Q: The target is a bacterial transcriptional regulator of the MerR family, possibly just one domain of it.

Its sequence is: MDGGAVTKTASEKLYYKIGEIAETLNINTSVLRFWETQFDVLSPSKTRTGHRLYSQYDFEQIKEIYRLLYVQKLTIAGARSRISLKKRDKNRAEADPAELLQGLCHELKELRKLL

The starting minibinder, 78 residues long, is: SPELEEMLAEMKEIVEEILELAPGLGPKGQAALNIAEELTKEMFDAMMKLYGENPKDRAMIMAKRRELMAAIREKKAQ

This is the structural model for those sequences.
């Protein structure tokens, strides 16, 4: 079964398979399946044969969960709480690009600290 | 803008440190490269919103974006 988009240049893929996301973030697919049970925002479509298809929205949520757990070092419960609040904070940050940029710079510094 | 130049320099320094350390860390390093790519894309988009109306600043952002994104992608390919 070949459900994923193949382009990697000007536009993002329409759908991702679980293995592609796992490989991109270099985590086990079992971790992604576990996150589906822990985070309400993860609700990937499934094919007729039961294979998960993750939209671009799903992939963005998975990257956010990764940042919260691995970069910000939150617990699962803390990450769920942050995601609940994040819609409000993200809307404010999108209205103020300077605040968004400061937060992104902080995340980049935190990522560096993981290494 | 001197604020923009300073920010670009700091961003480059941090990204280059990530690029140097990540290959030696296996799975964690690969994840870091992927996340760094996404973070830097978002940072450049925000910089364009803040500084992009000034042609000199816009050119500076675009040049640095090309440089850093190419460096990240090259490292991911190794």
């Amino acid at each position: 079964m070949d459900g994923g988009a193949v382009t990697k240049t000007a536009s993002e893929k329409l759908y991702y398979k679980i293995g592609e996301i796992a490989e991109t973030l270099n985590i086990n697919t079992s971790v992604l399946r576990f996150w589906e049970t822990q985070f309400d925002v993860l609700s990937p479509s499934k094919t007729r044969t039961g294979h998960r298809l993750y939209s671009q929205y799903d992939f963005e949520q998975i990257k956010e969960i990764y940042r919260l757990l691995y970069v910000q070092k939150l617990t699962i419960a803390g990450a769920r709480s942050r995601i609940s609040l994040k819609k409000r904070d993200k809307n404010r940050a999108e209205a103020d690009p300077a605040e968004l940029l400061q937060g992104l710079c902080h995340e980049l510094k935190e990522l560096r600290k993981l290494l | 803008s001197p604020e923009l130049e300073e920010m670009l320099a700091e961003m480059k320094e941090i990204v280059e440190e990530i690029l140097e350390l990540a290959p030696g860390l296996g799975p964690k390093g690969q994840a870091a490269l992927n996340i760094a790519e996404e973070l830097t894309k978002e940072m450049f988009d925000a910089m364009m919103k803040l500084y992009g109306e000034n042609p000199k600043d816009r050119a500076m952002i675009m040049a640095k974006r090309r440089e850093l994104m190419a460096a990240i992608r090259e490292k991911k390919a190794q």

What site does it cover?

A: A mostly helical one. The binder's first two helices lie along a hydrophobic stripe formed by target Leu101, Leu104, Leu108, Leu111 and Leu115, bordered by the target's positively charged Lys63, Arg67, Lys109 and Arg112. All structures and binding outcomes here are computed, not measured.

Q: Each round alters the best design so far. What do Lys49→Phe and Leu50→Tyr do in the binder's second helix?

A: The modelled interface deteriorates sharply. Both original residues touch target Pro97, and Leu50 also meets target Ala98 and Leu101. The variant cannot be placed reliably, so crowding by the two rings is only a guess.

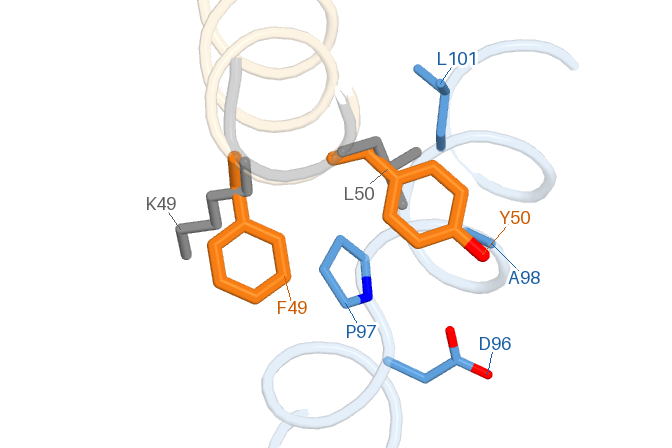
Lys49→Phe and Leu50→Tyr on the earlier pose, with old side chains gray, new ones orange, and target Asp96, Pro97, Ala98 and Leu101 blue. Throughout, dashed lines are the polar contacts of just the one model drawn; only those that persist from model to model count as bonds in the text.

Q: What about Glu17→Asp in the first helix, with Glu38→Gln in the second?

A: Predicted binding is essentially unchanged, and neither is kept. The shorter Asp17 preserves the salt bridge to target Arg112. Neutral Gln38 gives up a bridge to target Lys63 but also escapes the like charge of target Glu60, effects that may offset each other.

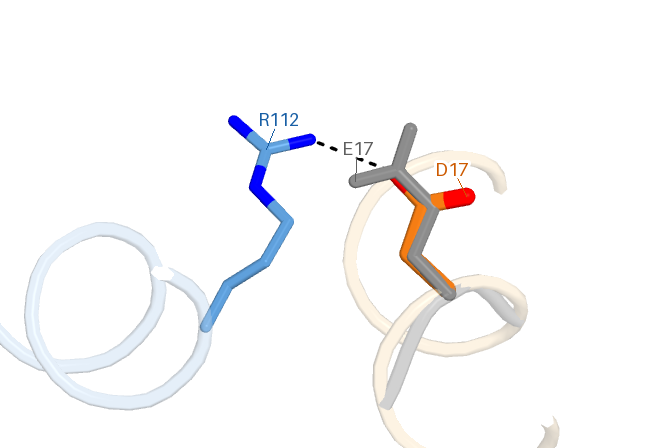
Glu17→Asp beside target Arg112, with the old binder overlaid on the new pose.

Q: And Ala46→Tyr, in the second helix?

A: That variant is predicted to bind more weakly. Alanine touches only target Leu101, while tyrosine also reaches target Pro97, Leu100 and Leu104. Binder Met43, however, loses target Leu108. The ring may wedge the helices apart despite its added contacts.

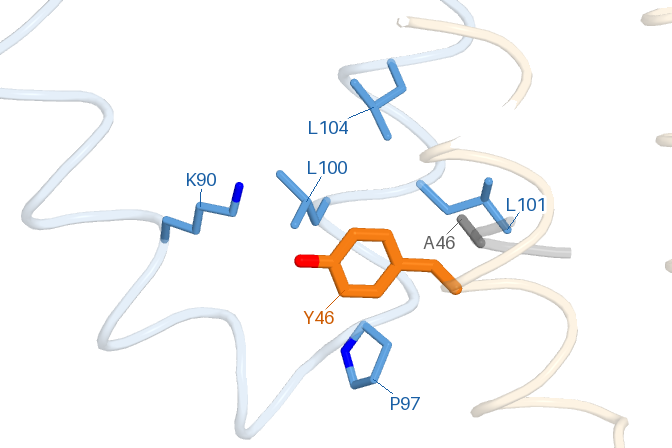
Ala46→Tyr among target Pro97, Leu100, Leu101 and Leu104.

Q: How does Met7→Ser fare, early in the first helix?

A: The modelled interface holds level, so the starting design stands. Methionine rests against target Leu101, whereas the small, polar serine finds no lasting partner. That contact appears dispensable, perhaps because the binder's second helix also covers this leucine.

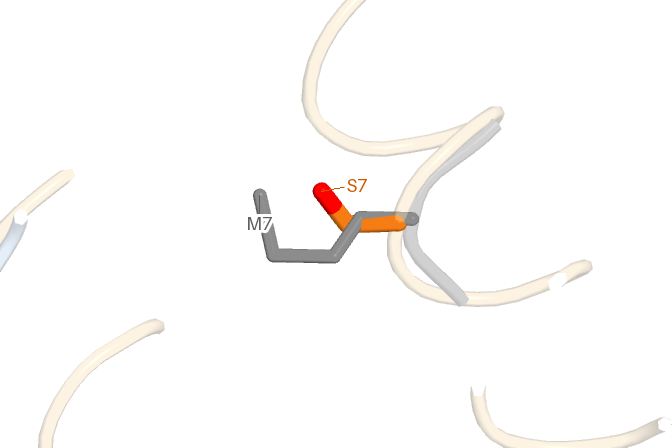
Met7→Ser, with the old binder overlaid on the new pose and no target residue near enough to draw.

Q: And Met7→Tyr at the same position?

A: Again there is no real change in predicted binding, and methionine stays. Tyrosine leans on target Leu101 just as methionine does. With both a small side chain and a ring tolerated, this position seems to contribute little.

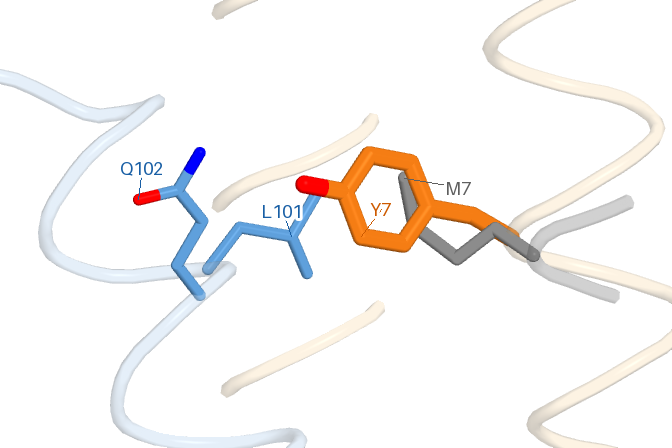
Met7→Tyr near target Leu101 and Gln102.

Q: What happens with Met43→Ile, in the second helix?

A: The modelled interface deteriorates. Both side chains contact target Leu101, Leu104, Cys105 and Leu108, so the contacts alone don't explain it. Isoleucine branches next to the backbone and may fit this patch less comfortably than flexible methionine.

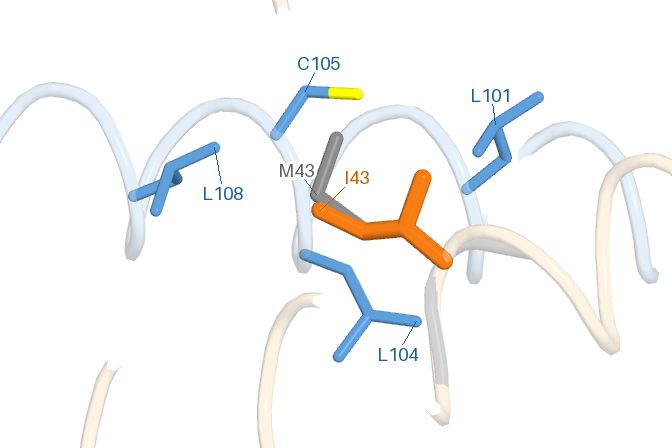
Met43→Ile against target Leu101, Leu104, Cys105 and Leu108, with the old binder overlaid on the new pose.

Q: What about Leu39→Ile, one turn earlier?

A: This design is predicted to bind more tightly and becomes the best design so far. Isoleucine retains leucine's contacts with target Glu107 and Leu108 and adds target Arg67 and Leu104. Binder Ile35 also gains target Lys63, though binder Leu21 and Met43 lose target Arg112 and Leu108, respectively. Moving the branch probably fits the same hydrophobic volume better to this spot.

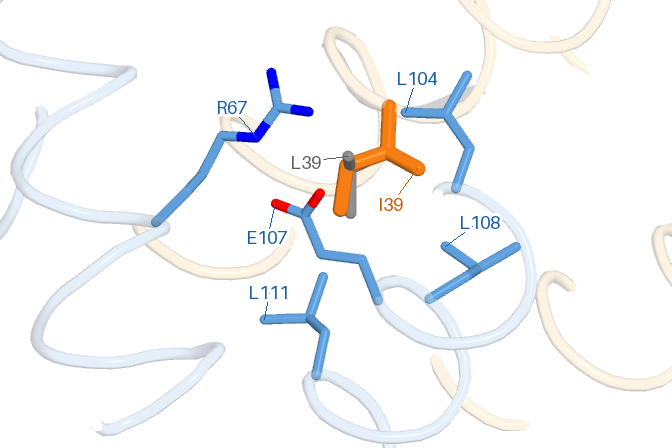
Leu39→Ile among target Arg67, Leu104, Glu107, Leu108 and Leu111.

Q: What comes of Pro27→Tyr with Lys49→Phe, at opposite ends of the second helix?

A: Weaker binding is predicted, and both are dropped. Tyr27 still touches target Asn26 and Phe49 still touches target Pro97, while binder Ile35 loses target Lys63. The rings find no new partners, but neither can be blamed individually.

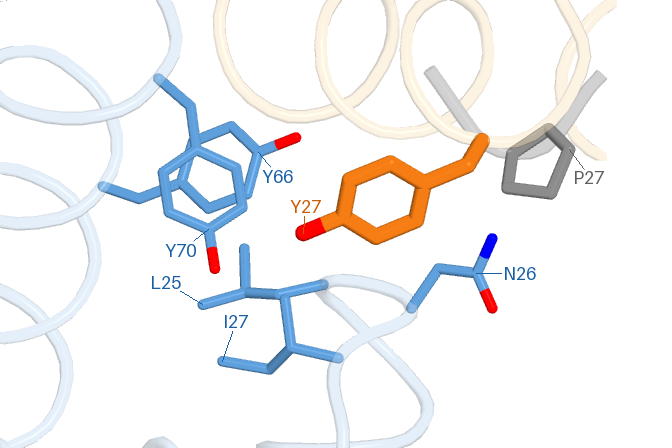
Pro27→Tyr near target Leu25, Asn26 and Tyr66, with the old binder overlaid on the new pose.

Q: How does Met43→Val turn out?

A: The modelled interface deteriorates severely. Methionine spans target Leu101, Leu104 and Cys105, and with valine no dependable binding arrangement emerges. Valine is branched like isoleucine but shorter, so the two results suggest this position needs reach and flexibility as well as hydrophobicity.

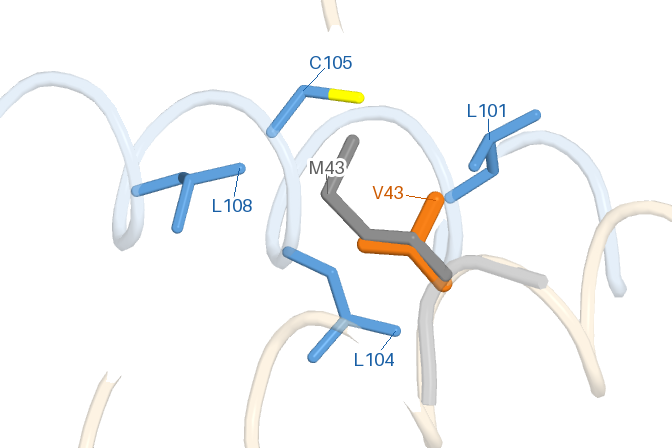
Met43→Val with target Leu101, Leu104, Cys105 and Leu108.

Q: And Ile35→Asp, also in the second helix?

A: It is predicted to bind far more weakly. Isoleucine nestles among target Lys63, Tyr66, Arg67 and Leu111, whereas aspartate keeps only the leucine. The binder shifts, losing target Leu25 and Asn26. Despite the positive charges nearby, this pocket probably needs a nonpolar group against the hydrocarbon parts of its side chains.

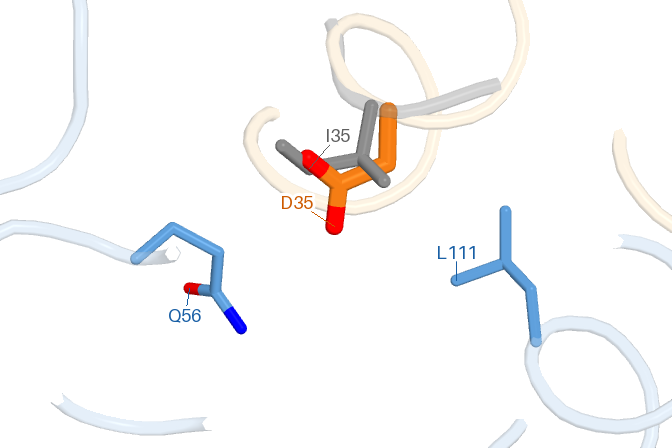
Ile35→Asp with target Gln56 and Leu111, the old binder overlaid on the new pose.

Q: What do Ile18→Glu and Glu38→Arg do together?

A: They make the modelled interface deteriorate greatly, leaving no trustworthy pose. Ile18, on the first helix, sits against target Leu108, Leu111, Arg112 and Leu115, and Glu38 pairs with target Lys63. Burying a charge among leucines could be costly, as could facing lysine with arginine, but this round cannot separate the two.

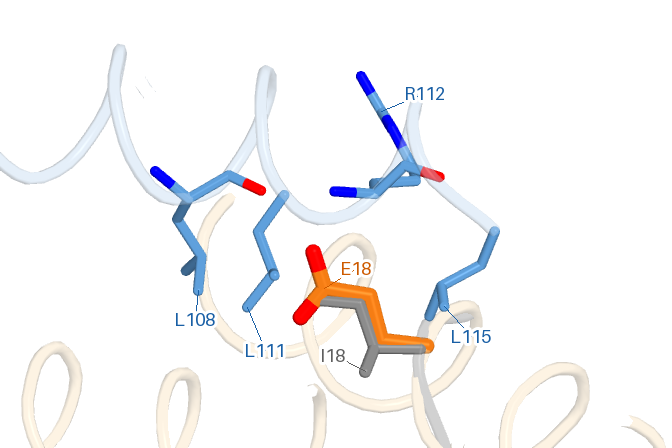
Ile18→Glu on the earlier pose, among target Leu108, Leu111, Arg112 and Leu115.

Q: What about Lys28→Thr, near the start of the second helix?

A: The variant is expected to bind more weakly. Lysine donates a hydrogen bond to the backbone of target Leu114, while threonine only grazes target Asn26. Binder Ala31 also loses target Leu25, and binder Ile35 loses target Lys63. Threonine is probably too short to tether this end.

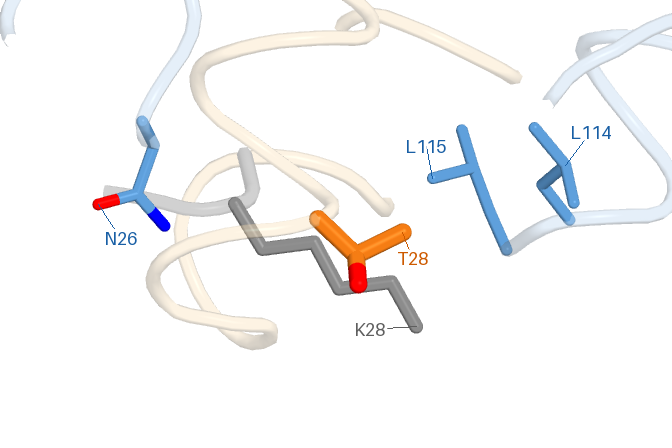
Lys28→Thr near target Asn26, Leu114 and Leu115.

Q: And Asn34→Glu, further along that helix?

A: The modelled interface improves greatly, and Glu34 joins Ile39 in the best design so far. Old and new side chains both touch target Thr24, and binder Glu38 loses some packing against target Lys63, so the contacts don't account for the gain. Longer-range attraction to the target's positive residues is one possibility.

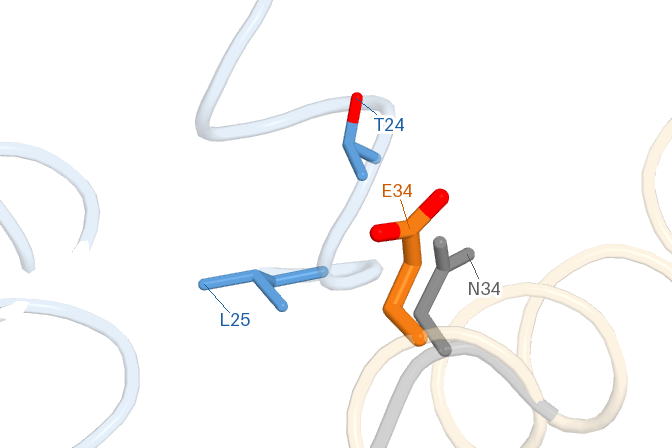
Asn34→Glu beside target Thr24 and Leu25.

Q: On that background, how does Ile35→Asp fare alongside Leu50→Ile?

A: Much weaker binding is predicted. Position 35 loses its pocket around target Tyr66 and Leu111, position 50 loses target Pro97 and Ala98, and the binder shifts off target Thr24, Leu25 and Asn26. This resembles the effect of Asp35 alone, although Ile50 may contribute.

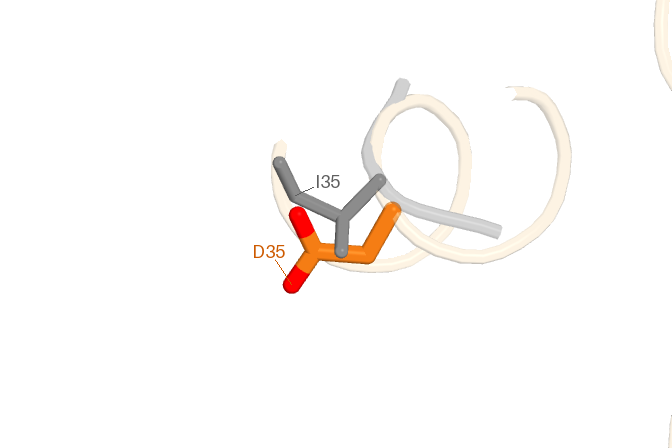
Ile35→Asp, with the old binder overlaid on the new pose and no target residue within drawing range.

Q: What about Val15→Thr in the first helix, with Glu74→Lys in the third?

A: With this pair the modelled interface improves, and both are carried forward. Threonine, like valine, only brushes target Leu108, and position 74 has no stable target contact either way. Elsewhere, binder Thr40 gains target Leu108, and binder Leu21 replaces Glu17 in packing against target Arg112. The benefit may be indirect and cannot be assigned to either substitution.

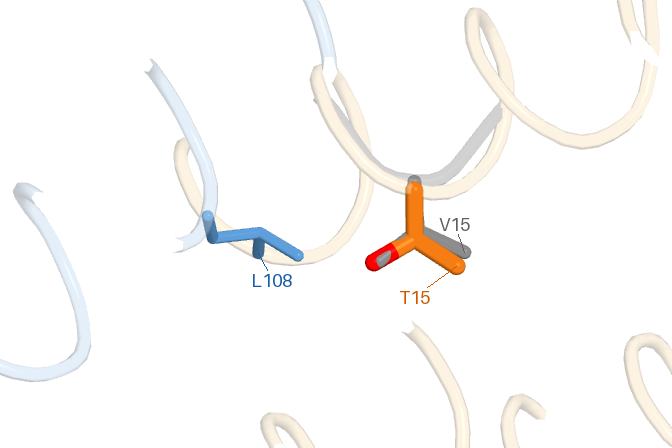
Val15→Thr near target Leu108.

Q: How do Ala36→Val and Glu38→Ser work out in the second helix?

A: Together they are predicted to weaken binding. Valine presses on target Leu111, which alanine hardly reaches, and serine trades the salt bridge with target Lys63 for a hydrogen bond to target Arg67. Binder Glu34 takes over that bridge, but binder Ile39 and Thr40 lose target Leu104 and Leu108, respectively. The lost central packing may outweigh the gains.

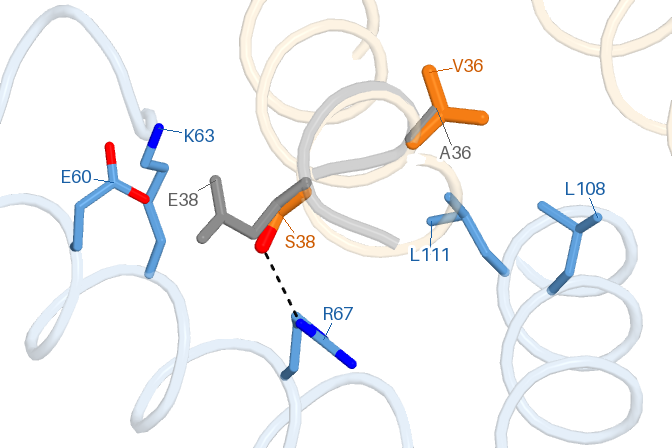
Ala36→Val and Glu38→Ser with target Glu60, Lys63, Arg67, Leu108 and Leu111.

Q: And Ala9→Pro, in the first helix?

A: The modelled interface deteriorates. Neither residue has a persistent target contact. Proline lacks the backbone hydrogen that helical bonding needs, so it may distort the helix carrying binder Glu10, Ile14 and Ile18.

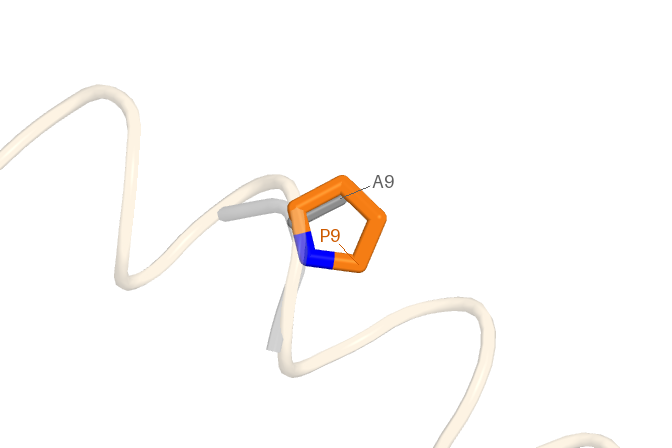
Ala9→Pro, with no target residue close enough to show.

Q: Which design comes out best overall?

A: The one carrying Leu39→Ile, Asn34→Glu, Val15→Thr and Glu74→Lys. It is predicted to bind far more tightly than the start, with a confidently modelled interface.

Its sequence is: SPELEEMLAEMKEITEEILELAPGLGPKGQAALEIAEEITKEMFDAMMKLYGENPKDRAMIMAKRRELMAAIRKKKAQ

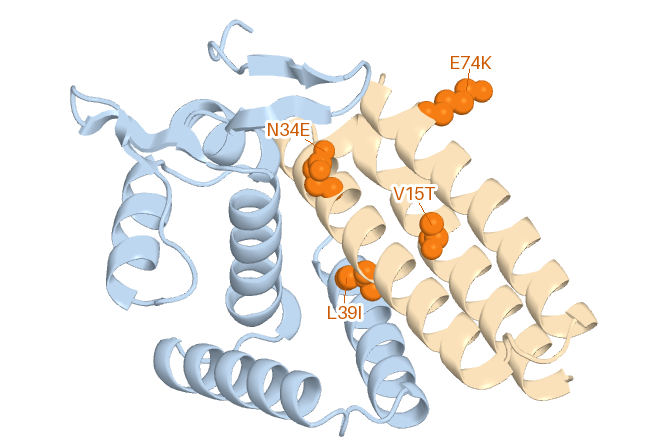
The final complex, with the target pale blue, the binder pale orange and the substituted side chains as orange spheres.

Q: So what does this target want from a binder?

A: The predictions favor closely fitted hydrophobic side chains along its leucine stripe: isoleucine at binder positions 35 and 39 and a long, flexible methionine at 43, supported by Ile14 and Ile18. Position 46 does better with alanine than tyrosine, while position 7 is permissive.

Around that core, they favor glutamate at binder position 34 and a lysine at 28 that reaches the target backbone. Binder Glu10, Glu17, Glu38 and Glu42 form salt bridges with the target's positive rim, though their individual worth is untested. Binder Thr15 and Lys74 are supported only as a pair.

The predictions argue against charges in the hydrophobic core, shorter branched residues at 43, proline within the first helix, and the paired aromatic substitutions tried at the second helix's ends. Extra contacts alone do not ensure a better modelled interface.